Biochemist: How does a binder grip a surface where greasy side chains sit among acids and amides? Our target is an ASCH domain-containing protein from Deinococcus, and the binder is a 94-residue minibinder.

Target: MTRTEIRGLTLRHPWAWAFQTAGKDVENRTWHPSRQGGSVGMFLALHGGSDKINSDYANEIMDALVWMEWQGCNLPSIHPNSLSAVVHSGIIAVAQLVDVRRDSPSPWAAQNQYHWCLKVTPLPEAVPHRGAQGLWTLEPEALARVRELYQAVSA

Starting binder: MKGKVYDLIDKLEKSKNAADKMEKVIEKITDKFGLDDQKKKLDKSKELRKKSKDPDYKNIRRLYQLILYRIVENADEKELKELLKEVKKQLKKD

Predicted structure:
């Protein structure tokens, strides 16, 4: 099995779901991965944050869904009483960073951002984990589990 | 009451000429109550609609549905009663 280092990256909802389920292939950040020791070729554990959603956060999620429709992202219908369907917590995917650019043609690319271009592999089950800012280090047991699940689906 | 209004919006999205009906509801409510953010979303969505060969295509109906949902989620009692009235009015048009 691989010894490739995997760094965590925490995502707000519904963006974790979007990577896992909706074909999102670009992460938008105001900073280049090299700021925190990252580089093209690295692997990321894509992490959905807490599932505690207040009304302001629910509004943020709905605004994100509107933006996705504007961009032409092919999304399923989502009812506000079912927002839990796009709230996916824990480590839900492993991604390889394949490029960093500012001009990605992906419908997922936002203006005026660094576009982290990713090859995303959803995991068959979420690995519980606390989040952190930036590119973070996984706890040893979680890292082992993520590698196990990634191996199972990437062969 | 919010549950009922959500259900009626879902019926409206499935009705004949749904995009026209939902657009009229959004315009009426956003104008009456000064909902500038939702009006901006409507205006941008209308520009996308003009580019489509089908004025009632699925994506525009979903956009309008999402805008209406956001209005319901944030509505006070007065806004919600007016929204309910307008949604029912448009549902009667067939």
């Amino acid at each position: 099995m691989t010894r490739t280092e995997i760094r965590g990256l925490t995502l707000r909802h519904p963006w974790a779901w979007a990577f896992q389920t909706a074909g999102k292939d670009v992460e938008n950040r105001t900073w280049h991965p090299s700021r925190q020791g990252g580089s093209v070729g690295m692997f990321l554990a894509l992490h959905g944050g807490s599932d505690k959603i207040n009304s302001d956060y629910a509004n943020e999620i709905m605004d994100a869904l509107v933006w996705m429709e504007w961009q032409g992202c092919n999304l399923p219908s989502i009812h506000p009483n079912s927002l839990s369907a796009v709230v996916h917590s824990g480590i839900i995917a492993v991604a390889q960073l394949v490029d960093v650019r500012r001009d990605s043609p992906s419908p997922w690319a936002a203006q005026n951002q660094y576009h982290w271009c990713l090859k995303v592999t959803p995991l068959p089950e979420a690995v519980p984990h606390r989040g952190a800012q930036g590119l973070w280090t996984l706890e040893p047991e979680a890292l082992a589990r993520v590698r196990e699940l990634y191996q199972a689906v990437s062969a | 009451m919010k549950g009922k209004v959500y259900d009626l919006i879902d019926k409206l999205e499935k009705s004949k000429n749904a995009a026209d009906k939902m657009e009229k509801v959004i315009e009426k409510i956003t104008d009456k109550f000064g909902l500038d953010d939702q009006k901006k979303k409507l205006d941008k969505s209308k520009e996308l609609r003009k580019k489509s060969k089908d004025p009632d295509y699925k994506n525009i109906r979903r956009l309008y549905q999402l805008i209406l949902y956001r209005i319901v989620e944030n509505a006070d009692e007065k806004e919600l009663k007016e929204l309910l009235k307008e949604v029912k009015k448009q549902l009667k048009k067939d």

Structural biologist: It has to cover the nonpolar atoms while leaving polar groups a partner or access to water. All the structures and binding changes here are computed, not measured. Each round is compared with the baseline, the best design so far.

Biochemist: What would you expect from L63K?

Structural biologist: Expect weaker binding. Binder Leu63, on helix 4, rests against target Val66, Glu69 and Trp70. With lysine there is no reliable pose, plausibly because a charge suits that largely nonpolar patch poorly.

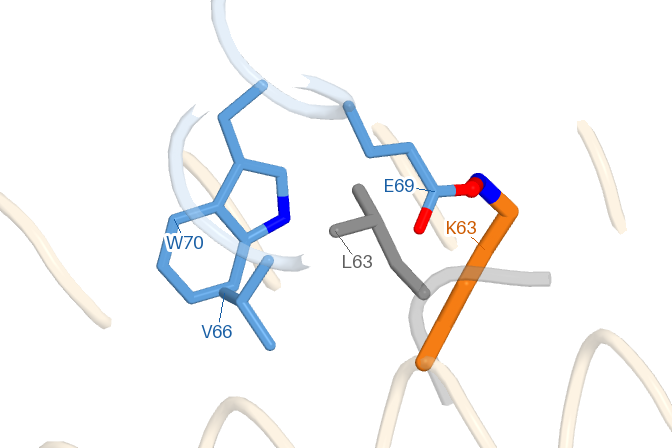
L63K beside target Val66, Glu69 and Trp70, with the old side chain gray, the new one orange and target residues blue. Each close-up shows one of several predicted models, with close polar atoms joined by dashes; the text goes by what most predictions agree on, which may be fewer bonds.

Biochemist: What's L66V likely to do to binding?

Structural biologist: Diminish it, by the prediction. Binder Leu66, also on helix 4, meets target Leu65 and Val66, and the variant cannot be placed confidently. Valine's shorter reach or lower helix propensity could be responsible.

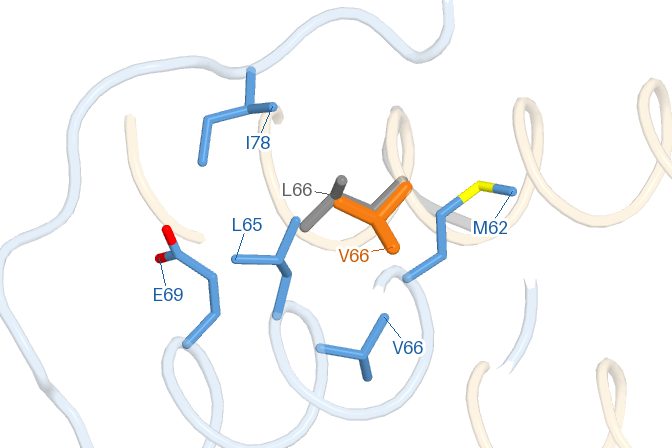
L66V laid onto the earlier design's pose, near target Met62, Leu65, Val66, Glu69 and Ile78.

Biochemist: Suppose K44Y goes in. What happens?

Structural biologist: Predicted binding decreases. Binder Lys44, on helix 3, lies against target Trp70. Tyrosine leaves the docking uncertain; perhaps a rigid ring fits less easily than a flexible chain.

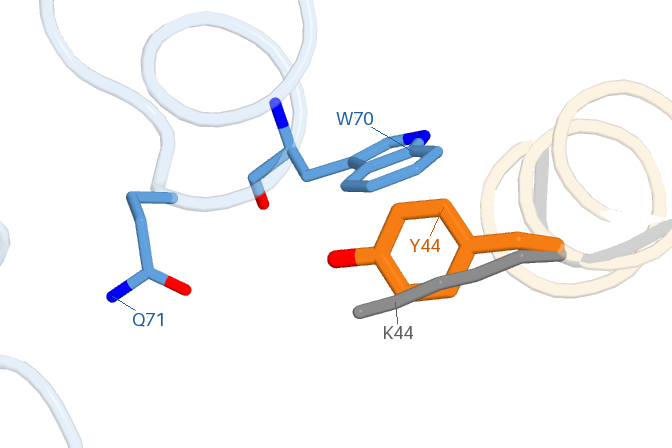
K44Y laid onto the earlier design's pose, near target Trp70 and Gln71.

Biochemist: Is N74K a help, a hindrance or neither?

Structural biologist: A predicted hindrance. Binder Asn74, on helix 4, hydrogen-bonds to target Asn59. The lysine variant has no dependable pose, so I can only infer that a short amide is the better partner.

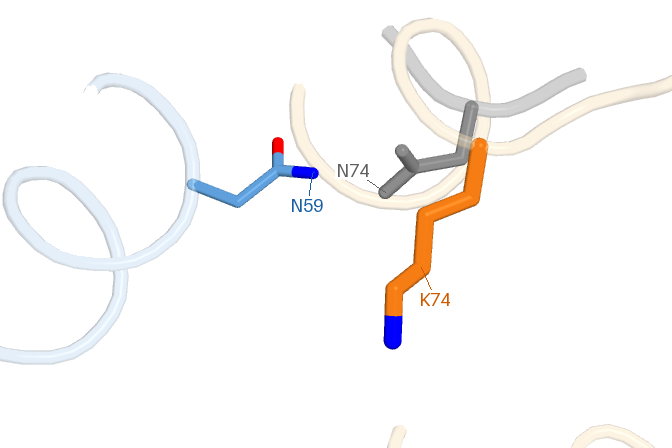
N74K beside target Asn59.

Biochemist: Would Y6L make the binder better?

Structural biologist: Probably not; it looks worse as modelled. Binder Tyr6, on helix 1, leans on target loop residues His79 and Pro80. Leucine gives no trustworthy arrangement, possibly because those two rings favor a flat aromatic face.

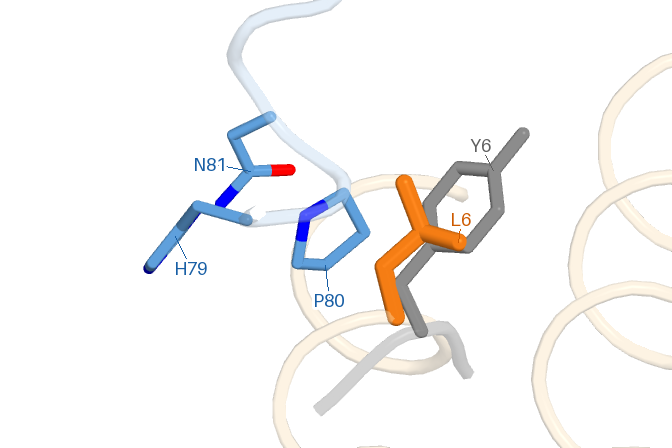
Y6L beside target His79, Pro80 and Asn81.

Biochemist: What's the verdict on G3N?

Structural biologist: Favorable: predicted binding improves, and the replacement enters the baseline. Neither residue at this helix 1 position touches the target consistently, and binder Tyr69 loses its contact with target His79, so the contacts don't explain the gain. Replacing glycine may steady the helix.

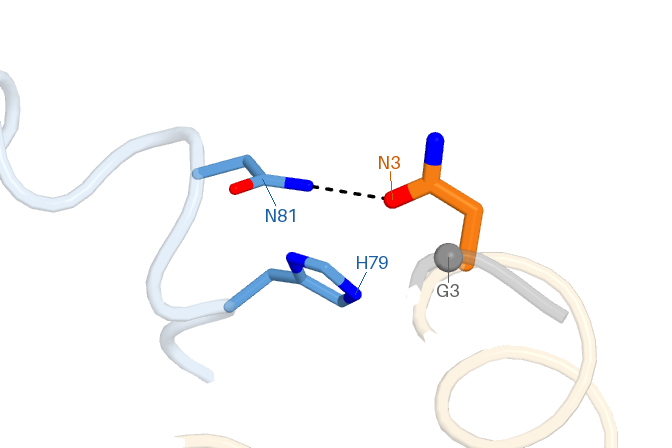
G3N near target His79 and Asn81.

Biochemist: What would you expect from N59K on that baseline?

Structural biologist: Expect roughly unchanged binding. Binder Asn59, on helix 4, only grazes target Glu69. Lysine hydrogen-bonds to target Asn74 and the backbone of target Cys73, while binder Tyr69 regains target His79. The new bonds may merely repay the cost of displacing water. The baseline keeps asparagine.

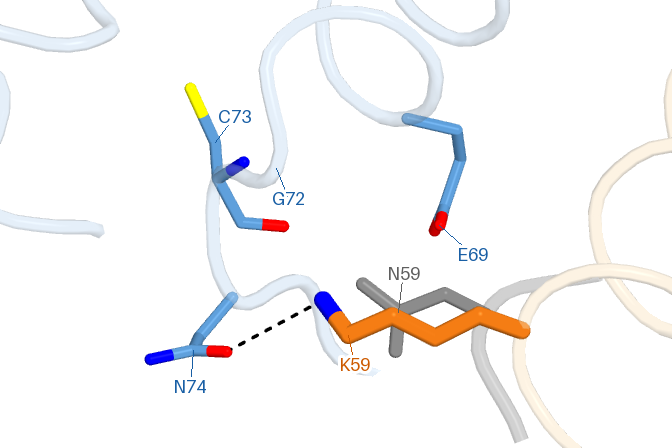
N59K beside target Glu69, Gly72, Cys73 and Asn74.

Biochemist: What's R70Q likely to do?

Structural biologist: Greatly enhance predicted binding, so it joins G3N in the baseline. Binder Arg70, on helix 4, hydrogen-bonds to target Asn59, lies against it and Met62, and forms a salt bridge with target Asp63. Glutamine keeps the Met62 contact and hydrogen-bonds to Asp63 and to both the side chain and backbone of target Asn59.

An amide both donates and accepts hydrogen bonds, which may suit this spot better than a bulky cation. Bonds also appear from binder Asn59 to target Glu69 and from binder Glu73 to target Ser55.

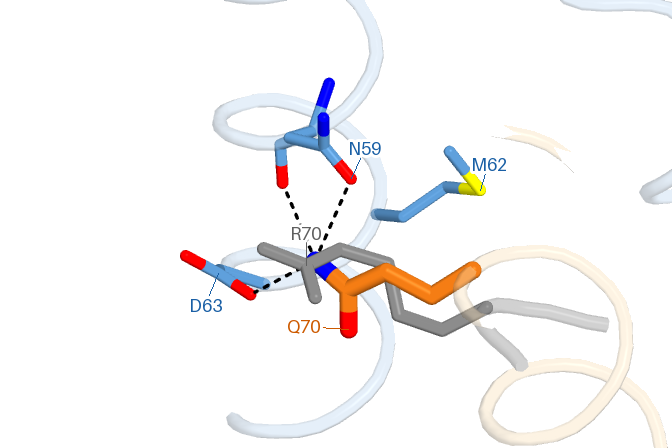
R70Q beside target Asn59, Met62 and Asp63.

Biochemist: What happens if the next round introduces L63F?

Structural biologist: Computed binding falls sharply. Binder Leu63 nestles among target Val66, Glu69 and Trp70, whereas phenylalanine yields no convincing pose. Together with the lysine result, this suggests that size and shape matter alongside hydrophobicity.

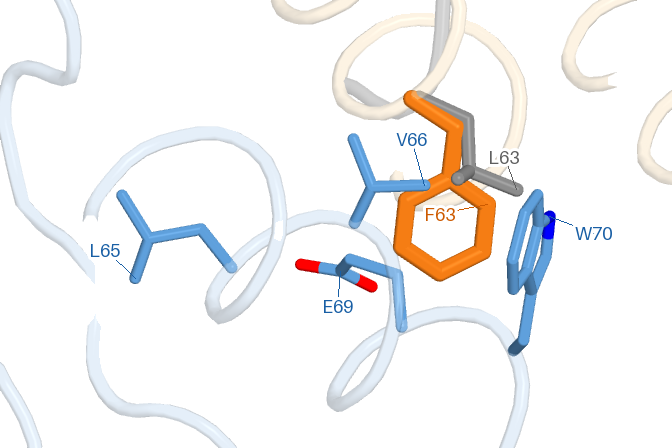
L63F laid onto the earlier design's pose, near target Leu65, Val66, Glu69 and Trp70.

Biochemist: And K44R: help, hindrance or neither?

Structural biologist: Neither, really, in the prediction. Arginine lies along target Trp70 as lysine does, though binder Asp10 loses its hydrogen bond to target His79. Either long, flexible cation seems acceptable, and lysine stays.

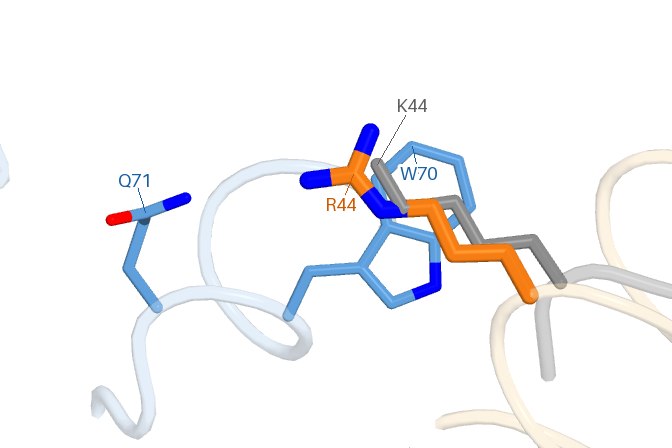
K44R beside target Trp70 and Gln71.

Biochemist: Would R62T improve the binder?

Structural biologist: Probably not; modelled binding looks unchanged. Binder Arg62, on helix 4, touches target Glu69 and Ile78 and forms a salt bridge with that glutamate. Threonine retains only the packing against Glu69, suggesting that the charge pair adds little overall. The baseline keeps arginine.

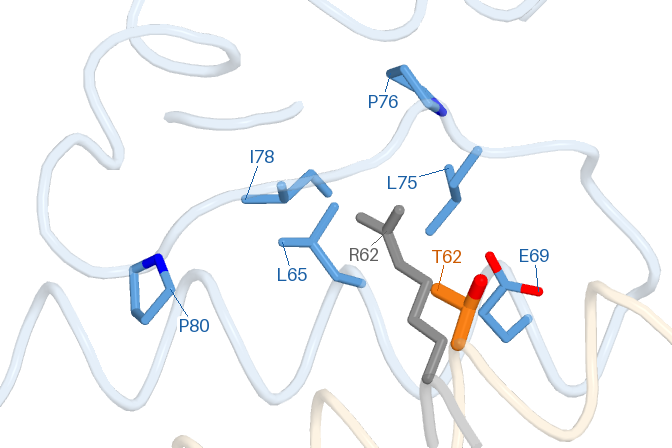
R62T near target Leu65, Glu69, Leu75, Pro76, Ile78 and Pro80.

Biochemist: Your verdict on Q70Y?

Structural biologist: Unfavorable, with weaker predicted binding. Tyrosine covers target Asn59, Met62 and Asp63 but makes none of glutamine's hydrogen bonds. The bonds from binder Asn59 to target Glu69 and binder Glu73 to target Ser55 also go. Covering polar groups without partnering them may be costly.

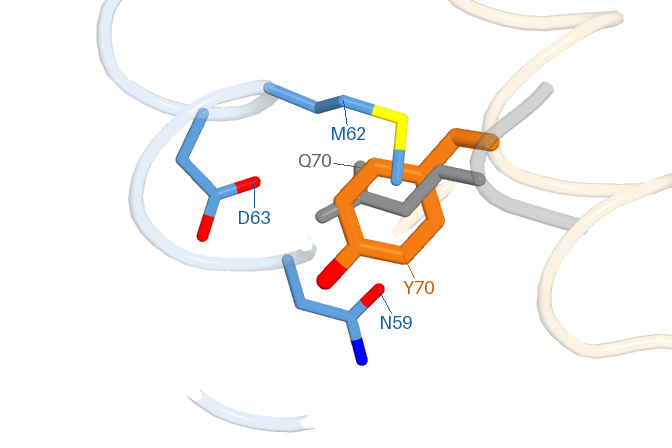
Q70Y beside target Asn59, Met62 and Asp63.

Biochemist: What would you expect from Q70N?

Structural biologist: Expect much weaker binding. Asparagine still touches target Met62, but its amide, one methylene shorter, apparently cannot reach to bond with target Asn59 and Asp63. Binder Glu73 also loses target Ser55 and Met62, and binder Asp10 loses target His79. Glutamine stays.

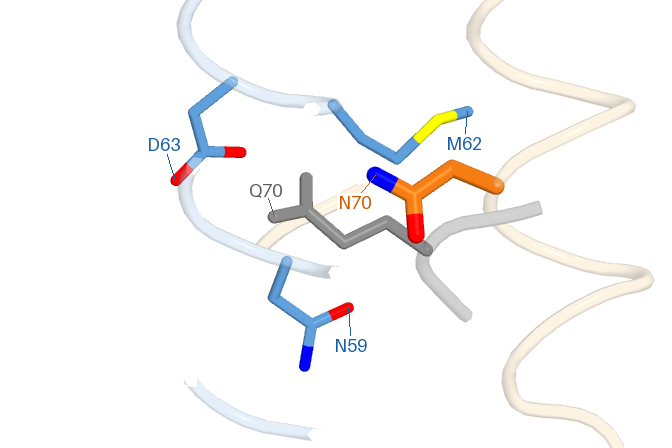
Q70N beside target Asn59, Met62 and Asp63.

Biochemist: What's K44W likely to do?

Structural biologist: Diminish predicted binding considerably. Tryptophan contacts target Trp70, as lysine does, while binder Asn59 loses its hydrogen bond to target Glu69. That hardly explains so large a drop, though both aromatic replacements here fare worse than the flexible cations.

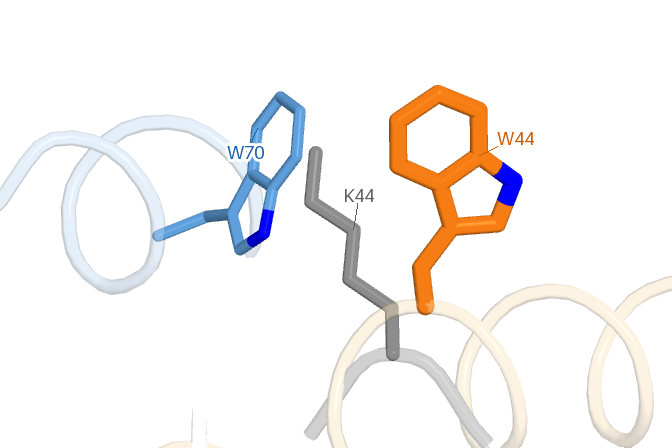
K44W beside target Trp70.

Biochemist: Suppose E73F goes in. What happens?

Structural biologist: Predicted binding increases, and the replacement is kept. Binder Glu73, on helix 4, hydrogen-bonds to target Ser55 and touches Met62. Phenylalanine spreads across target Ser55, Ala58, Asn59, Met62 and Pro80, spanning helix and loop, and binder Asn3 gains a hydrogen bond to target Asn81.

The broader packing plausibly outweighs the losses: the hydrogen bonds from binder Asp10 and Asn59 to target His79 and Glu69, respectively, and the contact between binder Leu66 and target Val66.

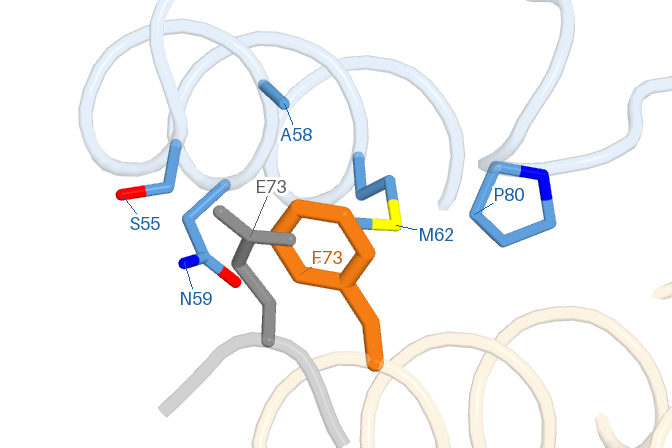
E73F beside target Ser55, Ala58, Asn59, Met62 and Pro80.

Biochemist: Which design comes out best overall?

Structural biologist: G3N+R70Q+E73F, which has a confidently modelled interface and is predicted to bind far better than the start.

Final binder: MKNKVYDLIDKLEKSKNAADKMEKVIEKITDKFGLDDQKKKLDKSKELRKKSKDPDYKNIRRLYQLILYQIVFNADEKELKELLKEVKKQLKKD

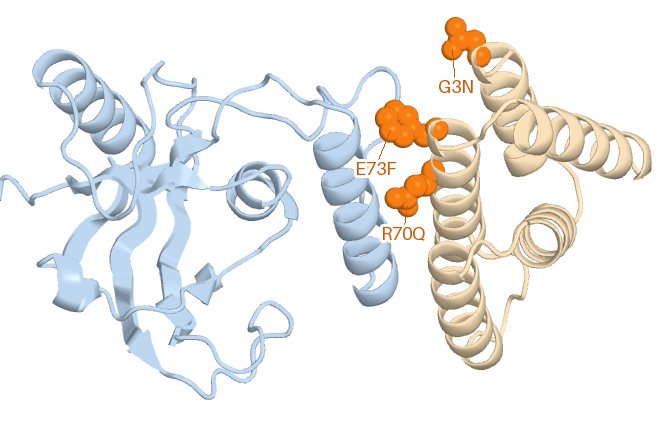
The whole final complex, with the target pale blue, the binder pale orange and the side chains that differ from the start as orange spheres.

Biochemist: So what does this target want from a binder?

Structural biologist: Along binder helix 4, the predictions favor leucines at 63 and 66 against target Leu65, Val66 and Trp70, glutamine at 70 bonding to target Asn59 and Asp63, phenylalanine at 73 across target Met62 and its neighbors, and asparagine at 74. On the flanking helices, they favor Tyr6 against target His79 and Pro80, asparagine over glycine at 3, and lysine or arginine at 44 beside target Trp70. Binder Lys41, Ser45, Leu48 and Tyr69 also make contact, but no round tests them.

They disfavor lysine or phenylalanine at binder position 63, valine at 66, leucine at 6, lysine at 74, aromatic rings at 44, and arginine, tyrosine or asparagine at 70. Extra hydrogen bonds from 59 and the salt bridge from 62 make little predicted difference, which suggests that a side chain's reach and shape count for more here than simply adding polar contacts.